User: A lone tryptophan sits among the tyrosines and phenylalanines of this site on a DUF4286 family protein from Kordiimonas. What makes a minibinder suit it?

Target: MVLDETLYAVKVWVDPERGQAYINWLKGGHVAEVASAPGVIWARLIELEDCAPDGWLGFLALYAFESRQALEAYQTSDLFRSFAPIYKEFDGVFRAERAIGEVVEYHGR

Starting binder: QTLKEEIVEEWEEEFEEVLDEIYEEEFKDYGMSREVVREAFIAFALDNDEFKSFDEELEDFIFFVKHYQ

A model of the two together, with the target as the first chain:
């Protein structure tokens, strides 16, 4: 069982009027690129059904790292830093909320 | 060793002092230890040839950390 797994969750809200390029980028391989980093077990990108109260579209990106150390290696990697220009380009078009934690209980088939 | 590398090396001590003030607010909740933040900042500052002040690099780094995915 994967009790040392560190889950990194990013909820992103995107402006429907100005954010299509960001959505295209997000859905166009970004999550797969992060999932290729050493120690990522799986990743999922979810389109949320409900909009934010201001009408912004919701997405949830989930990344399972095999350990806290794997997450920390990602945070200091060239891949991680390579996204900085993209976040600058899309400033004001999206907002992000994060949750990070260790898996303490797992039930699956 | 480039001039930028020498400048950024001199920032390590200044960064540690600033980190004492802002770590809890800006970095702890994003799953980054103090050691990771230091290493990531230095690498971030060296990732381009642009001459920027310490304050400008720090602002850009904090923005990046808050928005990373």
């Amino acid at each position: 069982m994967v009790l040392d797994e560190t889950l990194y969750a990013v909820k992103v809200w995107v402006d429907p009027e100005r954010g299509q390029a960001y959505i295209n980028w997000l859905k166009g391989g970004h999550v797969a690129e992060v999932a290729s980093a050493p120690g990522v077990i799986w990743a999922r990108l979810i389109e949320l059904e409900d909009c934010a109260p201001d009408g912004w579209l919701g997405f949830l990106a989930l990344y399972a790292f095999e350990s806290r150390q794997a997450l920390e290696a990602y945070q200091t990697s060239d891949l991680f830093r390579s996204f900085a220009p993209i976040y600058k380009e899309f400033d004001g078009v999206f907002r992000a909320e994060r949750a990070i934690g260790e898996v303490v209980e797992y039930h699956g088939r | 060793q480039t001039l930028k590398e020498e400048i950024v090396e001199e920032w390590e001590e200044e960064f540690e002092e600033v980190l004492d003030e802002i770590y809890e607010e800006e970095f702890k909740d994003y799953g980054m230890s103090r050691e990771v933040v230091r290493e990531a900042f230095i690498a971030f500052a060296l990732d381009n040839d642009e001459f920027k002040s310490f304050d400008e690099e720090l602002e850009d780094f904090i923005f990046f950390v808050k928005h990373y995915q």

Advisor: All structures and outcomes here come from computation, not experiment. The starting binder has no reliably predicted position on the target. Each variant is made from, and compared with, the best design so far, called the incumbent.

User: What happens with serine in place of the binder's Glu39 and tryptophan in place of Phe64?

Advisor: The pair gives a predicted loss. Neither design is placed with confidence, so contacts cannot explain it.

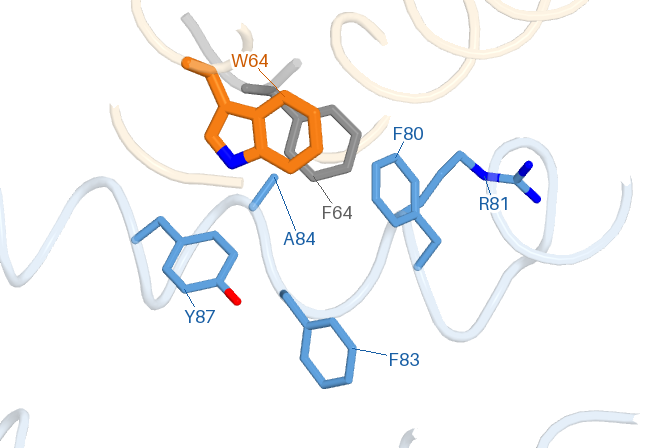
Tryptophan in place of Phe64, with the old side chain gray, the new one orange, and target residues including Phe80, Arg81 and Tyr87 blue. Throughout, dashed lines are the polar contacts of just the one model drawn; the discussion ignores those that don't recur across predictions.

User: And tryptophan in place of Gln69?

Advisor: The modelled interface deteriorates. This puts a large ring on the binder's last residue, but its location on the target remains uncertain.

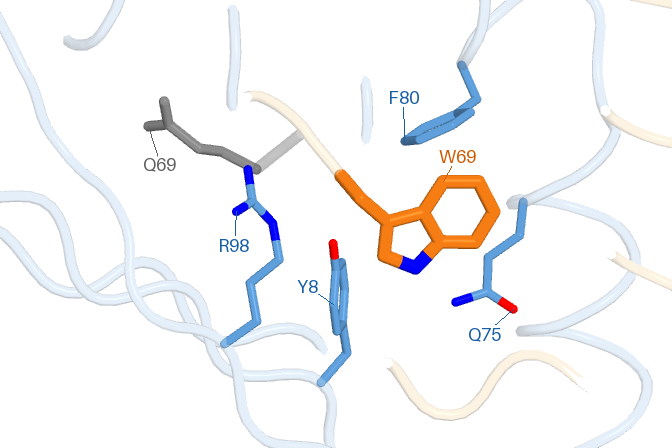
Tryptophan in place of Gln69, the old binder overlaid on the new pose, with target Tyr8, Phe80 and Arg98.

User: What about glutamate in place of Tyr30 and glycine in place of His67?

Advisor: The prediction is essentially unchanged. These changes, in a loop and the third helix, leave the docking unresolved, and the starting design stays.

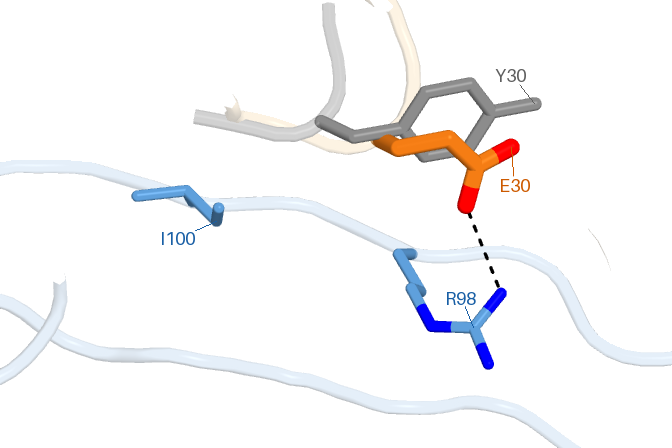
Glutamate in place of Tyr30, with target Arg98 and Ile100.

User: Glutamine in place of Gly31, with leucine in place of Tyr68?

Advisor: That is a predicted loss. Both are loop positions, and there is no dependable pose to say why.

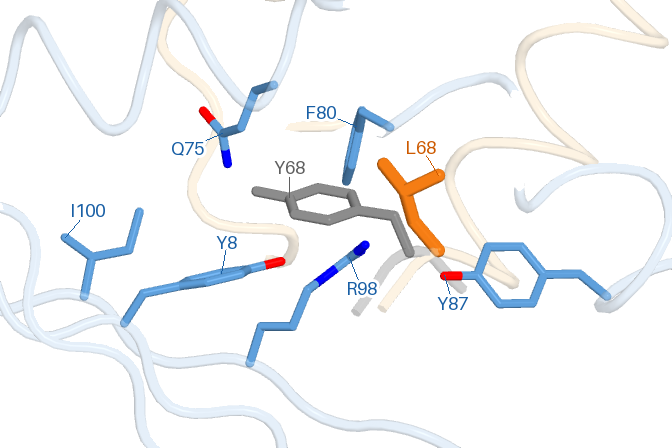
Leucine in place of Tyr68, with target Tyr8, Phe80 and Arg98.

User: How does tyrosine in place of Gln69 fare?

Advisor: The modelled interface deteriorates. Like tryptophan, this terminal ring leaves the binder without a settled placement to interpret.

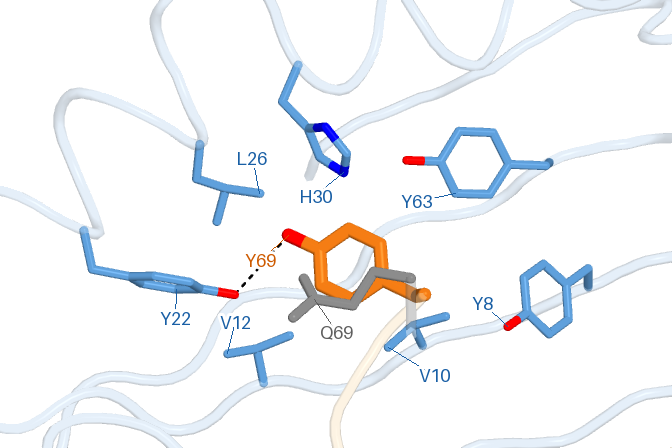
Tyrosine in place of Gln69, with target Val10, Tyr22 and His30.

User: What about asparagine in place of Tyr30 and glutamine in place of Tyr68?

Advisor: The modelled interface improves greatly, and this variant becomes the incumbent. The binder now has a credible pose. Its Asn30 lies against target Arg98, hydrogen bonds to it, and makes a backbone hydrogen bond with target Gln75. Binder Gln68 nestles against target Tyr8, Phe80 and Arg98, with hydrogen bonds to Tyr8 and Gln75 and a backbone bond to Arg98.

Amides are slimmer than tyrosine and can both donate and accept hydrogen bonds, which plausibly suits this partly polar patch. The changes arrive together, so they share the credit.

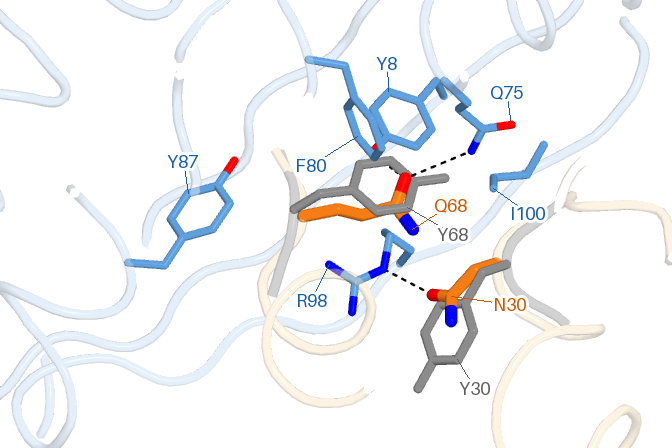
Glutamine in place of Tyr68 and asparagine in place of Tyr30, with target Tyr8, Gln75, Phe80 and Arg98.

User: Threonine in place of Ala40, with lysine in place of Phe63?

Advisor: Together they bring a predicted loss. In the second helix, Thr40 hydrogen bonds to the backbone of target Gln75 and reaches Phe80 and Arg81. In the third, Phe63 rests against target Tyr87, Lys88 and Asp91, whereas lysine only grazes Asp91. Binder Asp60 also loses its salt bridge to target Lys88. Losing the ring and the bridge may outweigh whatever threonine adds.

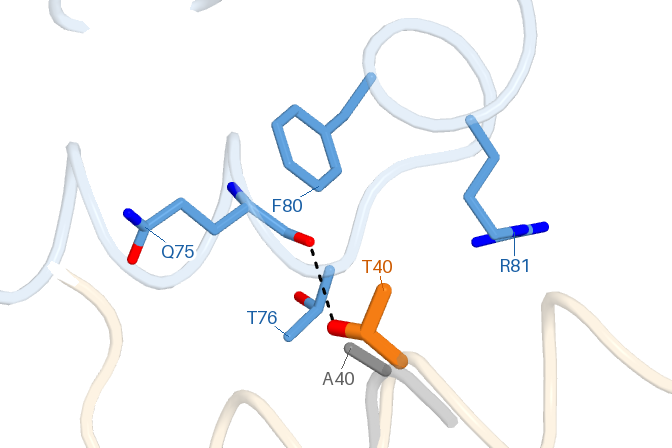
Threonine in place of Ala40, with target Gln75, Thr76, Phe80 and Arg81.

User: And threonine in place of Gly31, with glutamate in place of Phe63?

Advisor: The modelled interface deteriorates. Thr31 gains contact with target Arg98, Ala99 and Ile100, but Glu63 trades aromatic packing for a negative charge near target Asp91. The salt bridge from binder Asp60 disappears, as do the bonds from Asn30 and Gln68 to target Gln75. Repulsion may contribute, though neither change is isolated.

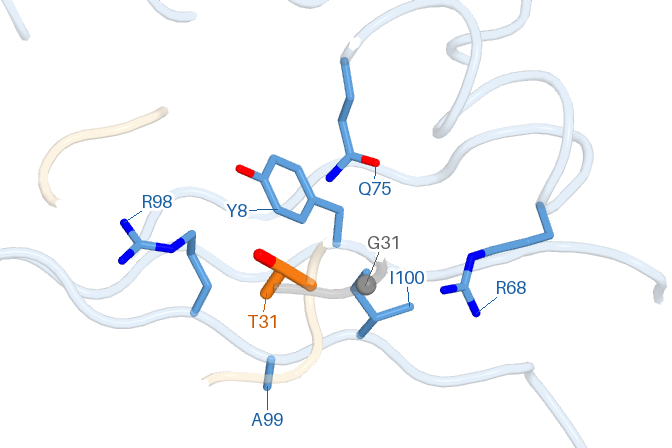
Threonine in place of Gly31, with target Gln75, Arg98, Ala99 and Ile100.

User: What does serine in place of Gln69 do?

Advisor: The modelled interface holds about level, and the incumbent stays. Like glutamine, serine hydrogen bonds to target Tyr22 and touches Trp25 and Tyr87, so a small polar residue seems sufficient. Next door, binder Gln68 gains contact with target Tyr87 but loses its hydrogen bonds to Tyr8 and Gln75.

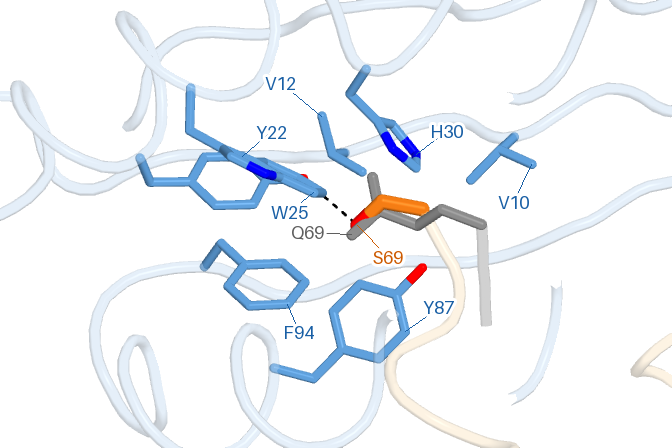
Serine in place of Gln69, with target Tyr22, Trp25 and Tyr87.

User: What about threonine in place of Ala40 alone?

Advisor: This is a predicted gain, carried forward as the new incumbent. Alanine only brushes target Gln75 and Thr76, while threonine bonds to the Gln75 backbone and meets Phe80 and Arg81. Binder Val36 also reaches target Thr76, and binder Asp47 no longer sits close to the like charge of target Asp78. Threonine's hydroxyl and methyl groups appear to suit this mixed surface, which points to Lys63 as the liability in the earlier pair.

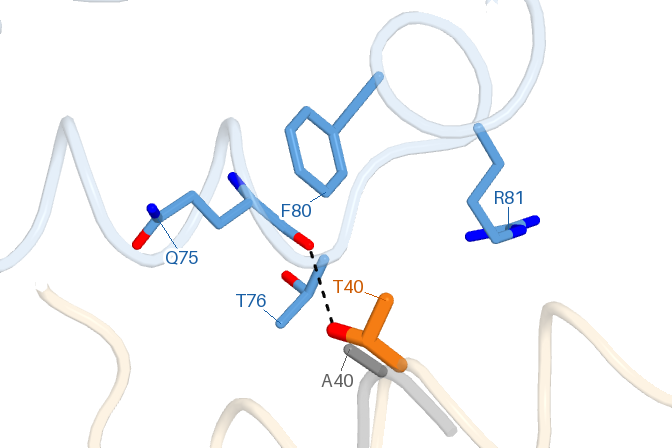
Threonine in place of Ala40, with target Gln75, Thr76, Phe80 and Arg81.

User: And tyrosine in place of Gln68, restoring the starting residue?

Advisor: The predicted loss is large. Tyrosine still contacts target Tyr8, Phe80 and Arg98 and adds Tyr87, but lacks the hydrogen bonds to Tyr8 and Gln75. The Ser69 variant sheds those without evident cost, so bulk may matter too. Consistent with that, binder Gln69 loses contact with target Trp25 and His30, and binder Asn30 loses its bond to Gln75.

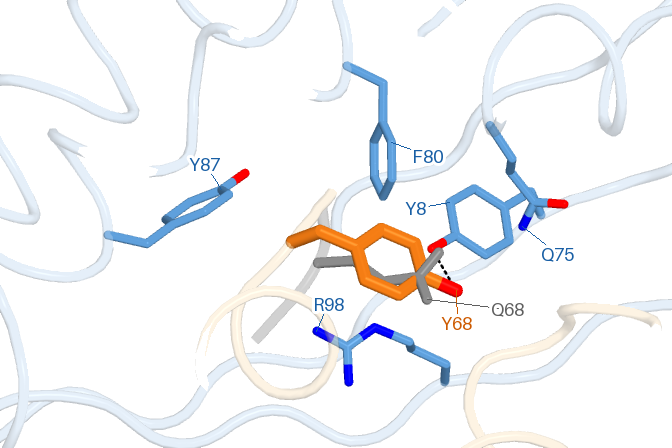
Tyrosine in place of Gln68, with target Tyr8, Gln75, Phe80 and Tyr87.

User: Glutamine in place of Phe64, with histidine in place of Gln69?

Advisor: The modelled interface deteriorates sharply, and the pose becomes unreliable. In the incumbent, Phe64 sits against target Phe80, Arg81, Ala84 and Tyr87, while Gln69 touches target Val10, Trp25 and Tyr87 and hydrogen bonds to Tyr22. Disturbing either group could be responsible.

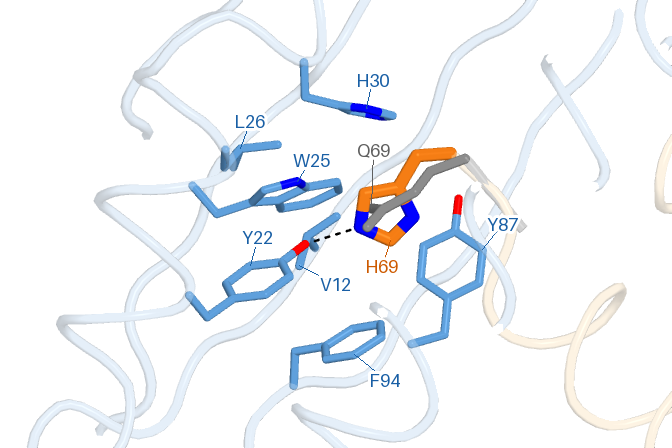
Histidine in place of Gln69, with target Tyr22, Trp25, His30 and Tyr87.

User: How about methionine in place of Phe44?

Advisor: A predicted loss follows. Either side chain at this second-helix position only skims target Arg81 and Ala84, so the contacts do not explain it.

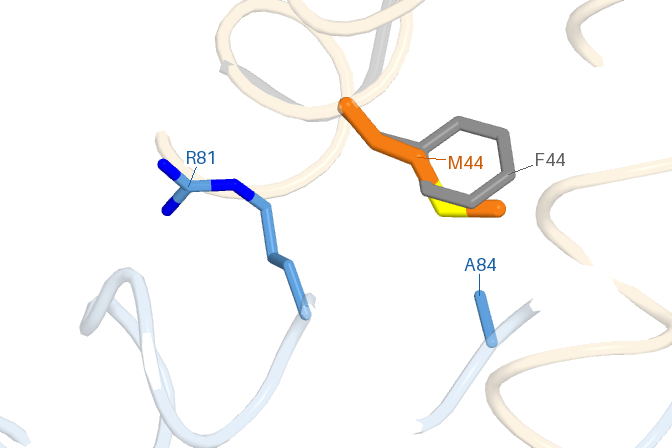
Methionine in place of Phe44, with target Arg81 and Ala84.

User: Aspartate in place of Phe64?

Advisor: It causes a large predicted loss. This change alone leaves the binder without a trustworthy pose. Phenylalanine probably anchors the third helix against target Phe80, Ala84 and Tyr87, where a short, charged side chain would cover little surface and be costly to bury.

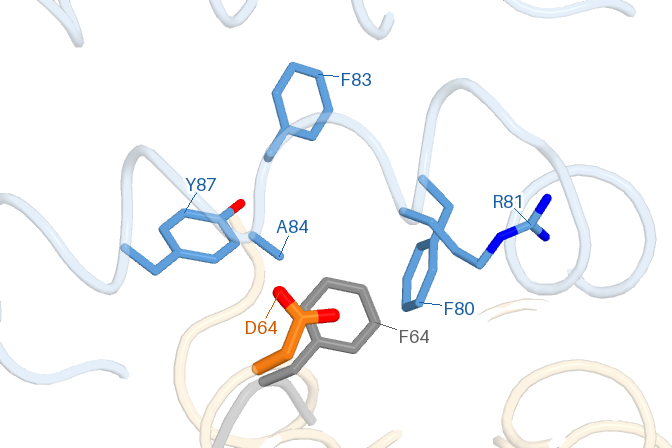
Aspartate in place of Phe64, with target Phe80, Arg81, Ala84 and Tyr87.

User: What about tyrosine in place of Gly31 and glutamine in place of Ala43?

Advisor: The modelled interface deteriorates. Tyr31 exchanges glycine's backbone bond to target Arg68 for one to Gln75 and leans on Arg98, Ala99 and Ile100. Meanwhile binder Asn30 loses its Gln75 bond and Arg98 packing. Gln43 touches target Arg81, as alanine does. The larger loop residue may displace its neighbour, though either change could be at fault.

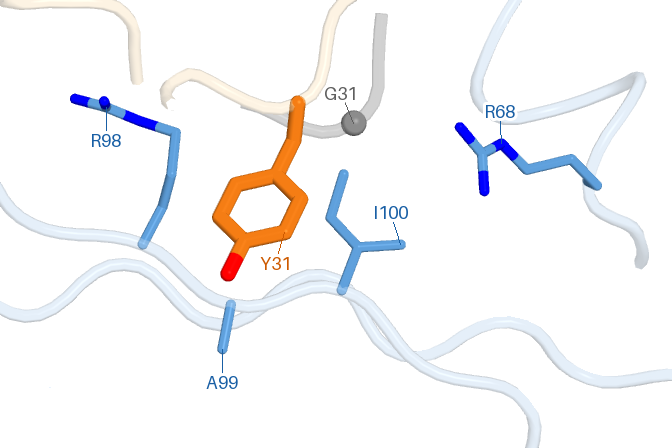
Tyrosine in place of Gly31, with target Arg68, Arg98, Ala99 and Ile100.

User: Leucine in place of Met32, with glutamate in place of Asp47?

Advisor: The result is a predicted loss. Leucine keeps the loop's contact with target Gln75. Glutamate keeps the salt bridge to target Arg81, but the longer side chain approaches the negative Asp78. Binder Asn30 and Gln68 also lose their bonds to Gln75. Repulsion, a shifted loop or both could account for it.

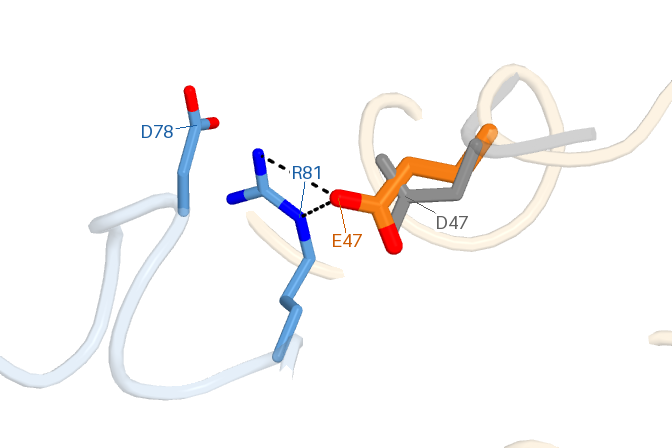
Glutamate in place of Asp47, with target Asp78 and Arg81.

User: And glycine in place of His67, by itself?

Advisor: The modelled interface deteriorates greatly. Histidine lies against target Tyr87 and Phe94, which glycine hardly reaches, and binder Gln68 loses its bond to target Gln75. Glycine may also loosen the end of the helix. The earlier pair containing this change is neutral, perhaps because that design has no settled interface to lose.

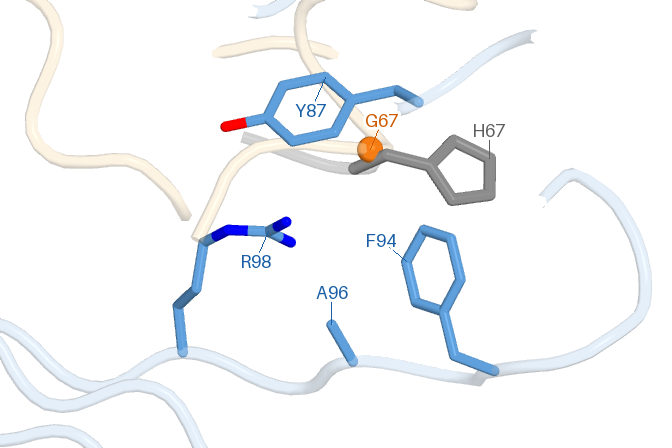
Glycine in place of His67, with target Tyr87, Phe94 and Arg98.

User: What does leucine in place of Val36 do?

Advisor: It brings a predicted loss. Both residues contact target Glu72, Gln75 and Thr76, but with leucine, binder Thr40 leaves target Phe80 and Arg81, and Asn30 loses its Gln75 bond. The extra length may nudge the second helix away.

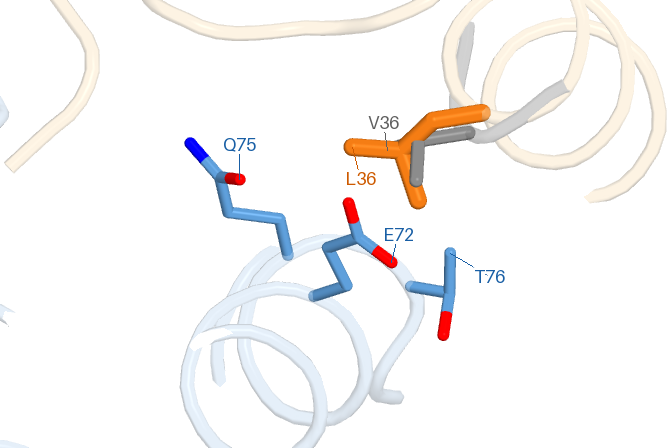
Leucine in place of Val36, with target Glu72, Gln75 and Thr76.

User: Glutamine in place of Thr40?

Advisor: The modelled interface deteriorates. Glutamine keeps the bond to the target's Gln75 backbone and adds bonds to Arg81 and the Ser77 backbone, but gives up Phe80. Binder Asn30 loses its Gln75 bond and Arg98 packing. Compact fit seems to matter more here than added hydrogen bonds.

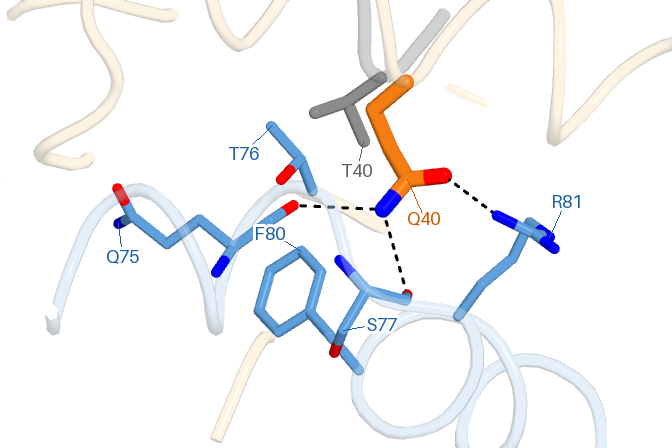
Glutamine in place of Thr40, with target Gln75, Ser77, Phe80 and Arg81.

User: Which design is best overall, and what does this target want?

Advisor: The incumbent, a large predicted gain over the start, carries asparagine in place of Tyr30, threonine in place of Ala40 and glutamine in place of Tyr68.

Final binder: QTLKEEIVEEWEEEFEEVLDEIYEEEFKDNGMSREVVRETFIAFALDNDEFKSFDEELEDFIFFVKHQQ

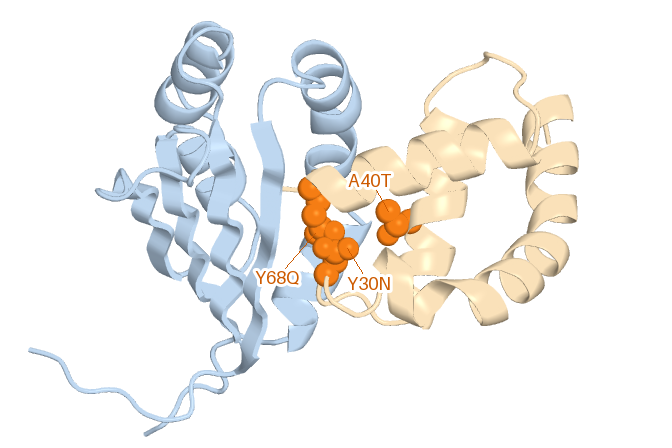
The final complex, with the target pale blue, the binder pale orange, and side chains that differ from the start as orange spheres.

The predictions favor rings on the binder's third helix around target Tyr87: Phe64, His67 and, on evidence from paired changes, Phe63. At the tail they favor glutamine at 68, and glutamine or serine at 69 beside target Tyr22 and Trp25. Around target Gln75 they favor compact residues, Thr40 and Val36, along with Asn30, whose contribution is never isolated. Binder Asp47 and Asp60 supply modelled salt bridges to target Arg81 and Lys88.

They disfavor tyrosine at binder position 68, glycine at 67, methionine at 44, longer side chains at 36 or 40, and charged replacements for Phe63 or Phe64. Paired changes also caution against enlarging Gly31 or bringing acids near target Asp78 and Asp91. Across these variants, new contacts often accompany a predicted loss when they come at the expense of those nearby.